Review of a nanobody design against the uS2c TRAM domain

The starting design was a nanobody of 119 residues that sat against the strands and neighbouring loops of its target, the TRAM domain of small ribosomal subunit protein uS2c from Chlamydomonas reinhardtii. All structures and outcomes described here came from computational prediction, and none from an assay.

Target sequence: ALTPGATLDVTITKLGPNSTGIADLGNNYNNVNKLIVKKSAITIGEKVTVLVTRVKNGYAFGVATV

Starting nanobody: EVQLVESGGGVVQPGGSLRLSCAASGFALSTANMYWYRQAAGIERELIASIFPDGDTDYVDSVKGRFTISRDNSENTMYLQMNSLRAEDTGLYYCAAIRDYPDGWRMYWGQGTLVTVSS

The two are predicted to dock like this:
């Protein structure tokens, strides 16, 4: 199961609010389908490595390492 | 230097209670994402509870209603109050922190404190 401390390699497919990007996790993590990534500069299509910080309500949240 | 030191583990009967402490040094724990994990023998370490800088908390279903995460910012210490303990709660309990920096991140672990639920 996806938990804080996990690292994921993802592609940013959408922009979100407050300096976030959104990646689609598909069905790879049960009911957690989206990863919200906090990053200071976001380009749609960029590949990032993300440290997960929280999982709640079908979303994962994390911070990009670059 | 960042350190996390757990204490309060021990042997307790089923149905009993324990309170674990995680003393933090080198940072203000109110600024970090803070976590309790546990590890039973032969099993991967599992998240059980989280507390965030805004005071929000999360629990896994197996501990909801029995465990309470809290913190005392003046003592720079996080707690886990464990009530209604069961045999399956036996394991090593770790505190962990993730600190979010503008240029990166770091995760820190304590050494663990052993909880044994046994008659």
């Amino acid at each position: 199961a996806l938990t804080p401390g996990a690292t994921l390699d993802v592609t940013i497919t959408k922009l979100g609010p407050n300096s976030t990007g959104i990646a689609d996790l598909g069905n790879n993590y049960n009911n957690v389908n989206k990863l919200i990534v906090k990053k200071s500069a976001i380009t749609i299509g960029e590949k990032v490595t993300v440290l997960v910080t929280r999982v709640k309500n079908g979303y994962a949240f994390g911070v990009a390492t670059v | 230097e960042v350190q996390l030191v757990e204490s309060g583990g021990g042997v307790v009967q089923p149905g009993g209670s324990l309170r674990l402490s995680c003393a933090a040094s080198g940072f203000a724990l109110s600024t970090a994402n803070m976590y309790w994990y546990r590890q039973a023998a032969g099993i991967e370490r599992e998240l059980i509870a989280s507390i965030f800088p805004d005071g929000d908390t999360d629990y896994v279903d197996s501990v909801k209603g029995r465990f309470t995460i809290s913190r005392d910012n003046s003592e720079n210490t996080m707690y886990l109050q464990m009530n209604s303990l069961r045999a399956e709660d036996t394991g090593l309990y770790y505190c962990a922190a993730i600190r979010d920096y503008p240029d990166g991140w770091r995760m820190y672990w304590g050494q663990g404190t052993l909880v044994t639920v046994s008659s």

Residues are numbered sequentially along each chain, not by an antibody scheme. The nanobody's Tyr35 in CDR1 and framework residues Tyr37 and Leu47 gathered around target Pro4, while Met107 in CDR3 lay against target Gly5. In CDR2, Phe52 rested on target Arg54, and Asp56 and Asp58 formed salt bridges with target Arg54 and Lys56. From CDR3, Ile98 touched target Leu51 and Thr53, Trp105 covered target Leu51, Val63 and Thr65, and Asp100 paired with target Lys38. Every replacement below was made in the nanobody.

Step 1. Ile98Trp changed the CDR3 residue that lay against target Leu51 and Thr53. Predicted affinity fell, and the starting design remained the running best. The variant could not be placed on the target with confidence, so it had no reliable contacts to inspect. A plausible reason was that the broad, rigid indole ring needed more room than this strand surface offered.

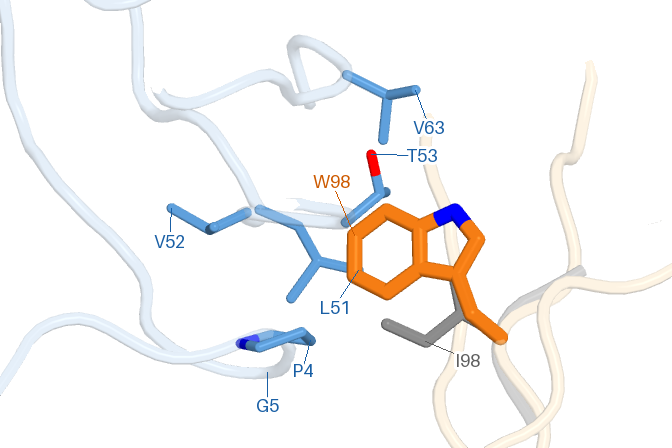
Ile98Trp laid onto the earlier pose, with the old side chain in gray, the new one in orange and target residues, including Leu51 and Thr53, in blue. Each close-up shows one of several predicted models, with close polar atoms joined by dashes; the text goes by what most predictions agree on, which may be fewer bonds.

Step 2. Asp100Lys reversed the charge of the CDR3 residue that formed a salt bridge with target Lys38. Predicted affinity was essentially unchanged, and the replacement was not kept. Lys100 found no lasting partner, and nanobody Trp105 lost its contact with target Thr65. The salt bridge therefore seemed to contribute little, as is common for charge pairs exposed to water.

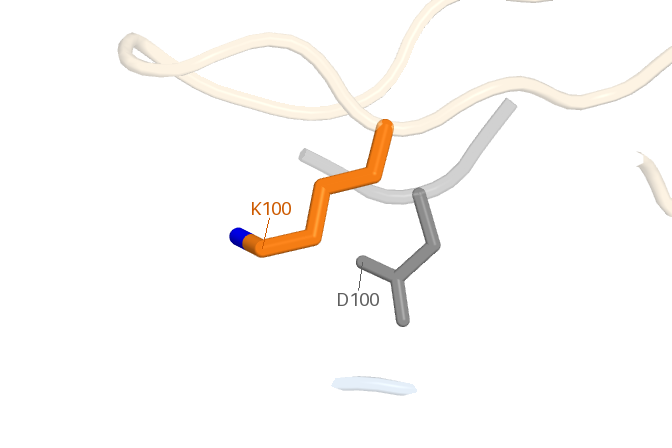
Asp100Lys, with the old binder laid onto the new pose and no target residue near enough to be drawn.

Step 3. Asp103Asn removed the charge from a CDR3 residue that had no consistent contact with the target. The replacement was computed to be favorable and entered the running best. Asn103 itself only grazed target Val66, but other contacts moved. Nanobody Tyr37 gained a hydrogen bond to target Thr3, nanobody Ile98 and Met107 both reached target Pro4, and nanobody Trp105 let go of target Leu51 and Thr65. The benefit may have been indirect, with the neutral amide allowing CDR3 to settle differently.

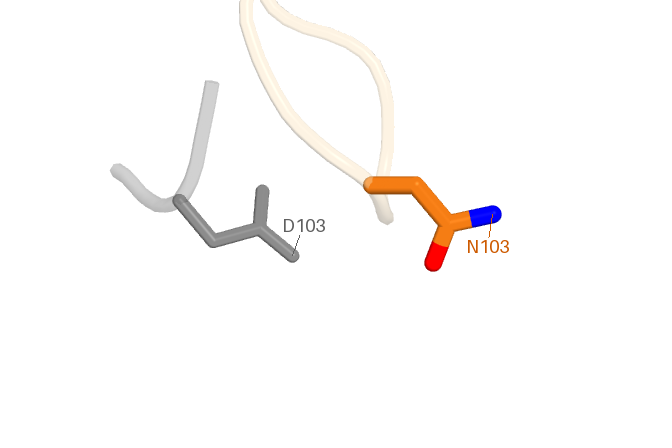
Asp103Asn, with the old binder laid onto the new pose and no target residue within drawing distance.

Step 4. Tyr35Arg replaced the CDR1 residue that both pressed against target Pro4 and hydrogen-bonded to the backbone of target Thr53. Predicted affinity fell sharply, so Tyr35 stayed. No dependable binding arrangement emerged. Arginine can donate hydrogen bonds, but its flexible, charged side chain was probably a poor substitute for an aromatic face against proline, particularly near the target's positive Arg54.

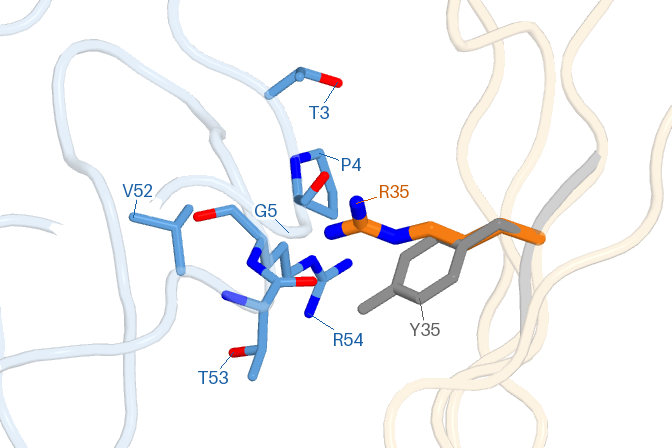
Tyr35Arg laid onto the earlier pose, among target residues including Pro4, Thr53 and Arg54.

Step 5. Tyr35Phe took only the hydroxyl from the same tyrosine, the partner of target Pro4 and the Thr53 backbone. This was computed to be strongly unfavorable, and the running best stood. The position of the variant on the target was uncertain. Because phenylalanine retained the ring, the comparison suggested that packing on proline was not enough, and that the hydroxyl's hydrogen bond was an important anchor.

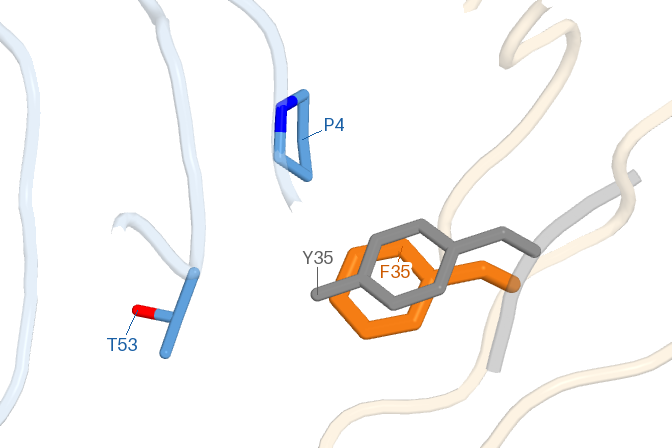
Tyr35Phe beside target Pro4 and Thr53.

Step 6. Ile98Tyr put a phenol ring in place of the isoleucine, which by then touched target Pro4 as well as Leu51 and Thr53. A large fall in predicted affinity followed, and Ile98 was retained. The prediction gave no trustworthy complex. Together with the tryptophan of step 1, this pointed to a confined site that suited a compact aliphatic side chain better than a large aromatic one.

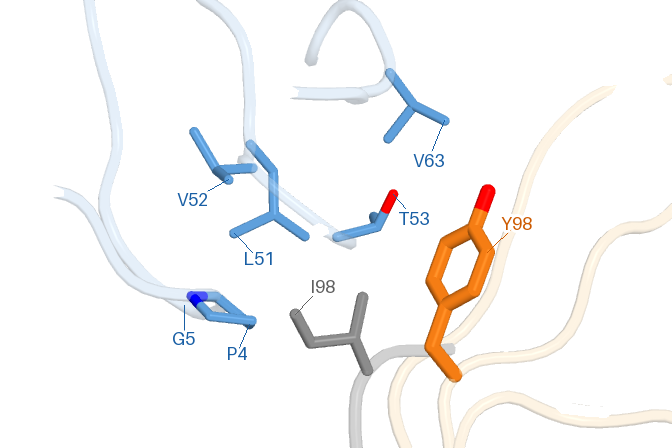
Ile98Tyr with nearby target residues, including Pro4, Leu51 and Thr53.

Step 7. Met107Asn shortened the CDR3 side chain that lay over target Pro4 and Gly5, and made it polar. Predicted affinity fell steeply, and the replacement was dropped. The variant had no well-defined placement. Methionine can mould itself to the shallow surface of a proline and glycine loop, whereas asparagine probably lacked the reach and would have been costly to remove from water.

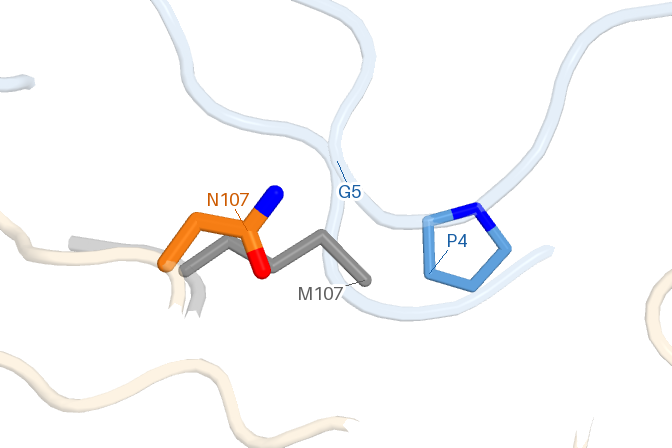
Met107Asn laid onto the earlier pose, next to target Pro4 and Gly5.

Step 8. Asp58Ser removed a CDR2 carboxylate that, in the running best, formed a salt bridge with target Arg54. The computed effect was highly unfavorable, so Asp58 remained. New contacts could not be assigned with confidence. Serine is shorter and uncharged, and loss of the pairing with arginine was the likely cause. The contrast with step 2 suggested that salt bridges in one interface could differ greatly in value.

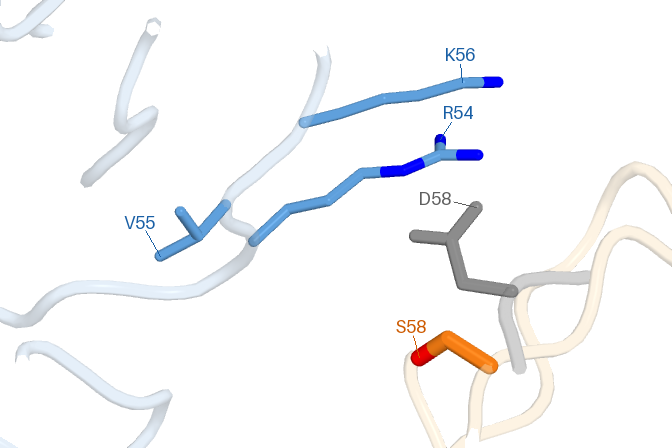
Asp58Ser with target Arg54, Val55 and Lys56.

Step 9. Trp105Gly removed the whole side chain of a CDR3 residue that rested on target Val63. Predicted affinity rose by a large margin, and Gly105 joined Asn103 in the running best. The nanobody shifted on the target, and the backbone of Gly105 formed a hydrogen bond with the backbone of target Ala64. Nanobody Asp100 regained its salt bridge to target Lys38, while the contacts with target Thr3 and Pro4 acquired in step 3 disappeared. The tryptophan had probably held CDR3 away from the target strand, and glycine let the two main chains come close enough to pair.

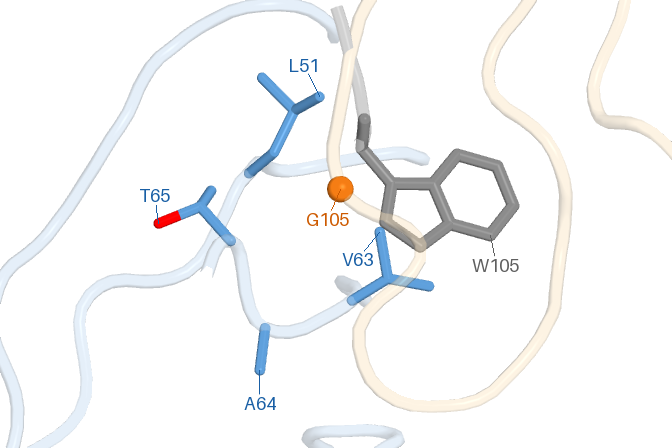
Trp105Gly with target Leu51, Val63, Ala64 and Thr65.

Step 10. Phe52Tyr + Asp100Tyr altered both the CDR2 ring lying on target Arg54 and the CDR3 aspartate paired with target Lys38. The pair was computed to be favorable, and both replacements were carried forward. Tyr52 stayed on Arg54, while Tyr100 traded the salt bridge for packing against target Thr53 and Val63. Nanobody Asn33 went from resting on target Thr53 to hydrogen-bonding with its backbone, nanobody Leu47 reached target Thr3, and Gly105 added a second main-chain hydrogen bond, to target Val66. Covering more strand surface with a ring was a plausible source of the gain, but neither replacement was tried alone, so the credit could not be divided.

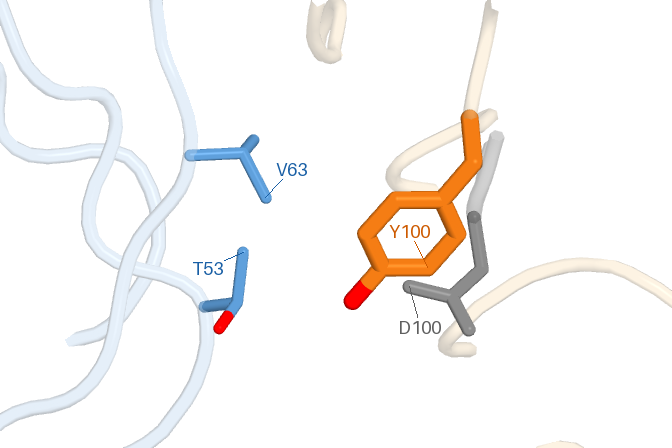
Asp100Tyr, with the old binder laid onto the new pose, beside target Thr53 and Val63.

Step 11. Tyr52Pro exchanged the aromatic residue on target Arg54 for proline. Predicted affinity fell heavily, leaving the running best as it was. Pro52 made no persistent contact, and the hydrogen bond from nanobody Asn33 to the target Thr53 backbone was lost. Proline offered no flat face for the arginine to lie on, and its constrained backbone may also have distorted this part of CDR2.

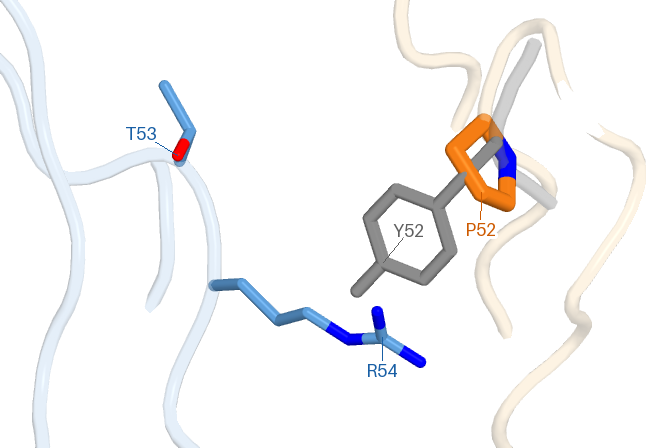
Tyr52Pro with target Thr53 and Arg54.

Step 12. Tyr52Asp + Arg106Ile changed the same partner of target Arg54 along with a CDR3 arginine that only brushed target Leu51 and Val66. The combination was computed to be very unfavorable, and neither replacement was kept. Asp52 formed a salt bridge with Arg54, and Ile106 made slight contact with Leu51. Target Lys56 switched from nanobody Asp56 to Asp58, nanobody Asn33 lost its hydrogen bond to target Thr53, and nanobody Leu47 left target Thr3. A new charge pair may have been worth less than the ring it displaced, which would agree with step 11, although Arg106Ile could have shared responsibility.

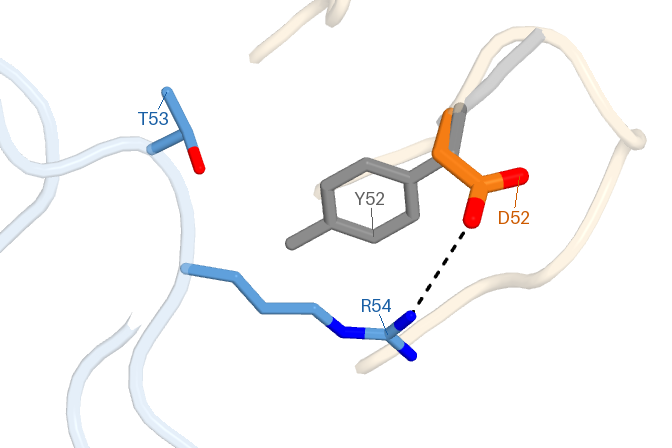
Tyr52Asp with target Thr53 and Arg54.

Step 13. Tyr35Asn placed a small amide where the tyrosine spanned target Pro4 and the Thr53 backbone. Predicted affinity fell, and the running best kept its tyrosine. Asn35 only skimmed Pro4 and made no hydrogen bond to Thr53, presumably because it was too short. The fall was smaller than with arginine or phenylalanine, but those had been tried in an earlier design, so the three could not be ranked directly.

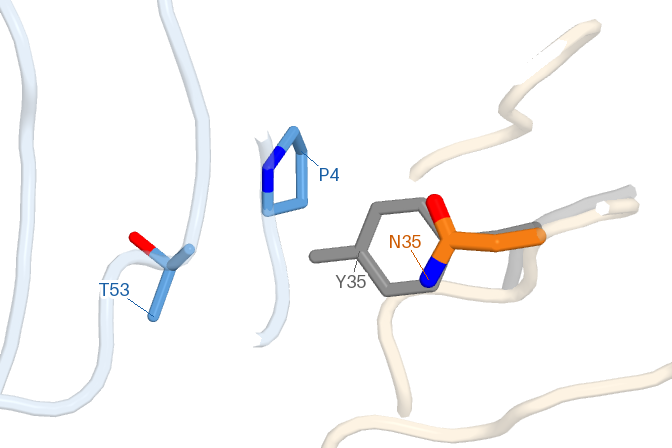
Tyr35Asn beside target Pro4 and Thr53.

Step 14. Gly104Arg added a long, charged side chain at a CDR3 position in light contact with target Val63, Ala64 and Val66. The result was a large fall in predicted affinity, and Gly104 stayed. Arg104 settled against Val66, and nanobody Asn103 gained a hydrogen bond to target Ser40. However, Val66 lost both its packing with nanobody Tyr101 and its main-chain hydrogen bond with nanobody Gly105. The arginine appeared to make its own contact at the expense of more valuable ones.

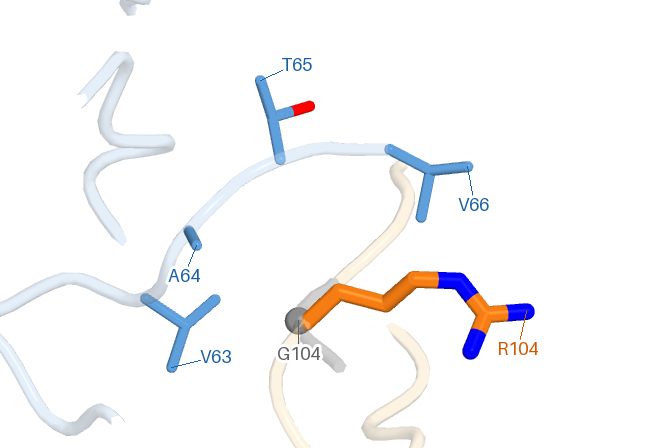
Gly104Arg with target Val63, Ala64, Thr65 and Val66.

Step 15. Tyr35Asp + Arg106Ile replaced the tyrosine that engaged target Pro4 and Thr53, together with the arginine at the fringe of target Leu51 and Val66. Predicted affinity fell far below that of the running best, and the pair was discarded. No reliable complex was obtained. Loss of the tyrosine was a likely cause, given the other results at position 35, but the effect of Arg106Ile was never isolated.

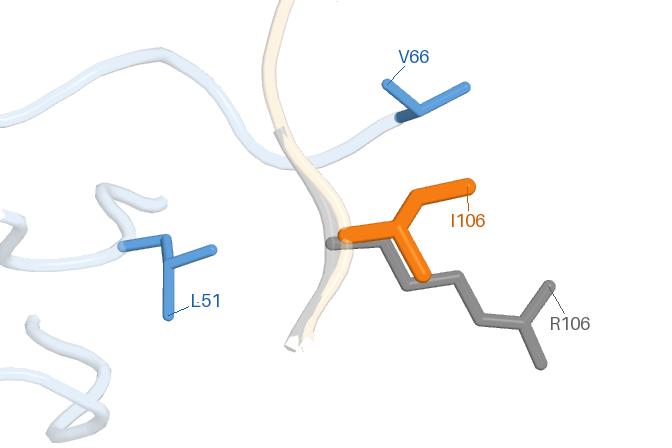
Arg106Ile with target Leu51 and Val66.

Step 16. Asp56Gln neutralized the CDR2 residue that formed salt bridges with target Arg54 and Lys56. Predicted affinity held about level, and the running best retained Asp56. Gln56 hydrogen-bonded to Arg54, and nanobody Tyr52 gained a hydrogen bond to the same arginine. These bonds may have made up for the lost charge pairs, or the pairs may have contributed little to begin with.

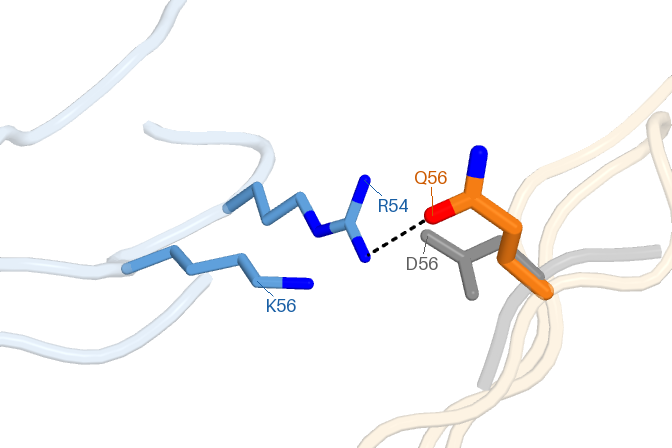
Asp56Gln with target Arg54 and Lys56.

Step 17. Gly105Phe put an aromatic side chain on the residue whose backbone paired with target Ala64 and Val66. It was computed to be strongly unfavorable and was not adopted. The variant could not be positioned with any certainty. As with the original tryptophan, bulk here probably prevented the close approach that main-chain pairing required.

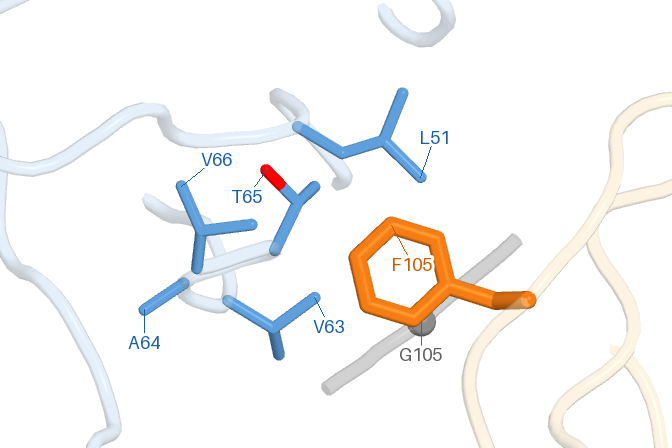
Gly105Phe with nearby target residues, including Val63, Ala64 and Val66.

The best design overall was the one reached in step 10. It carried Phe52Tyr + Asp100Tyr + Asp103Asn + Trp105Gly, its interface was modelled with confidence, and its predicted affinity was far above that of the starting design.

Final nanobody: EVQLVESGGGVVQPGGSLRLSCAASGFALSTANMYWYRQAAGIERELIASIYPDGDTDYVDSVKGRFTISRDNSENTMYLQMNSLRAEDTGLYYCAAIRYYPNGGRMYWGQGTLVTVSS

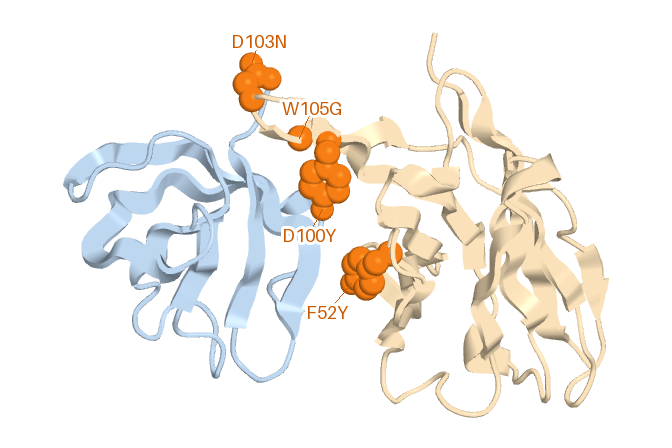
The whole final complex, with the target in pale blue, the nanobody in pale orange and the side chains that differ from the start as orange spheres.

The predictions favored a binder that held three neighbouring parts of this target. Around target Pro4, Gly5, Leu51 and Thr53, they preferred a tyrosine at nanobody position 35, supplying both a ring and a hydroxyl, with a compact aliphatic residue at 98 and a flexible nonpolar one at 107. Nanobody Asn33, Tyr37 and Leu47 also made contacts there but were not varied. At target Arg54, they preferred an aromatic residue at nanobody position 52 and a carboxylate at 58, while 56 accepted a neutral amide. Along target Val63 to Val66, they preferred glycines at nanobody positions 104 and 105, which appeared to let the backbones pair, and asparagine over aspartate at 103. Nanobody Tyr100 and Tyr101 covered the valines, although Tyr100 was favored only in company with Tyr52 and Tyr101 was never replaced.

On the same predictions, the changes to avoid were replacing Tyr35, putting a large aromatic at 98, using a short, neutral polar residue at 58 or 107, giving up the aromatic ring at 52, and adding bulk at 104 or 105.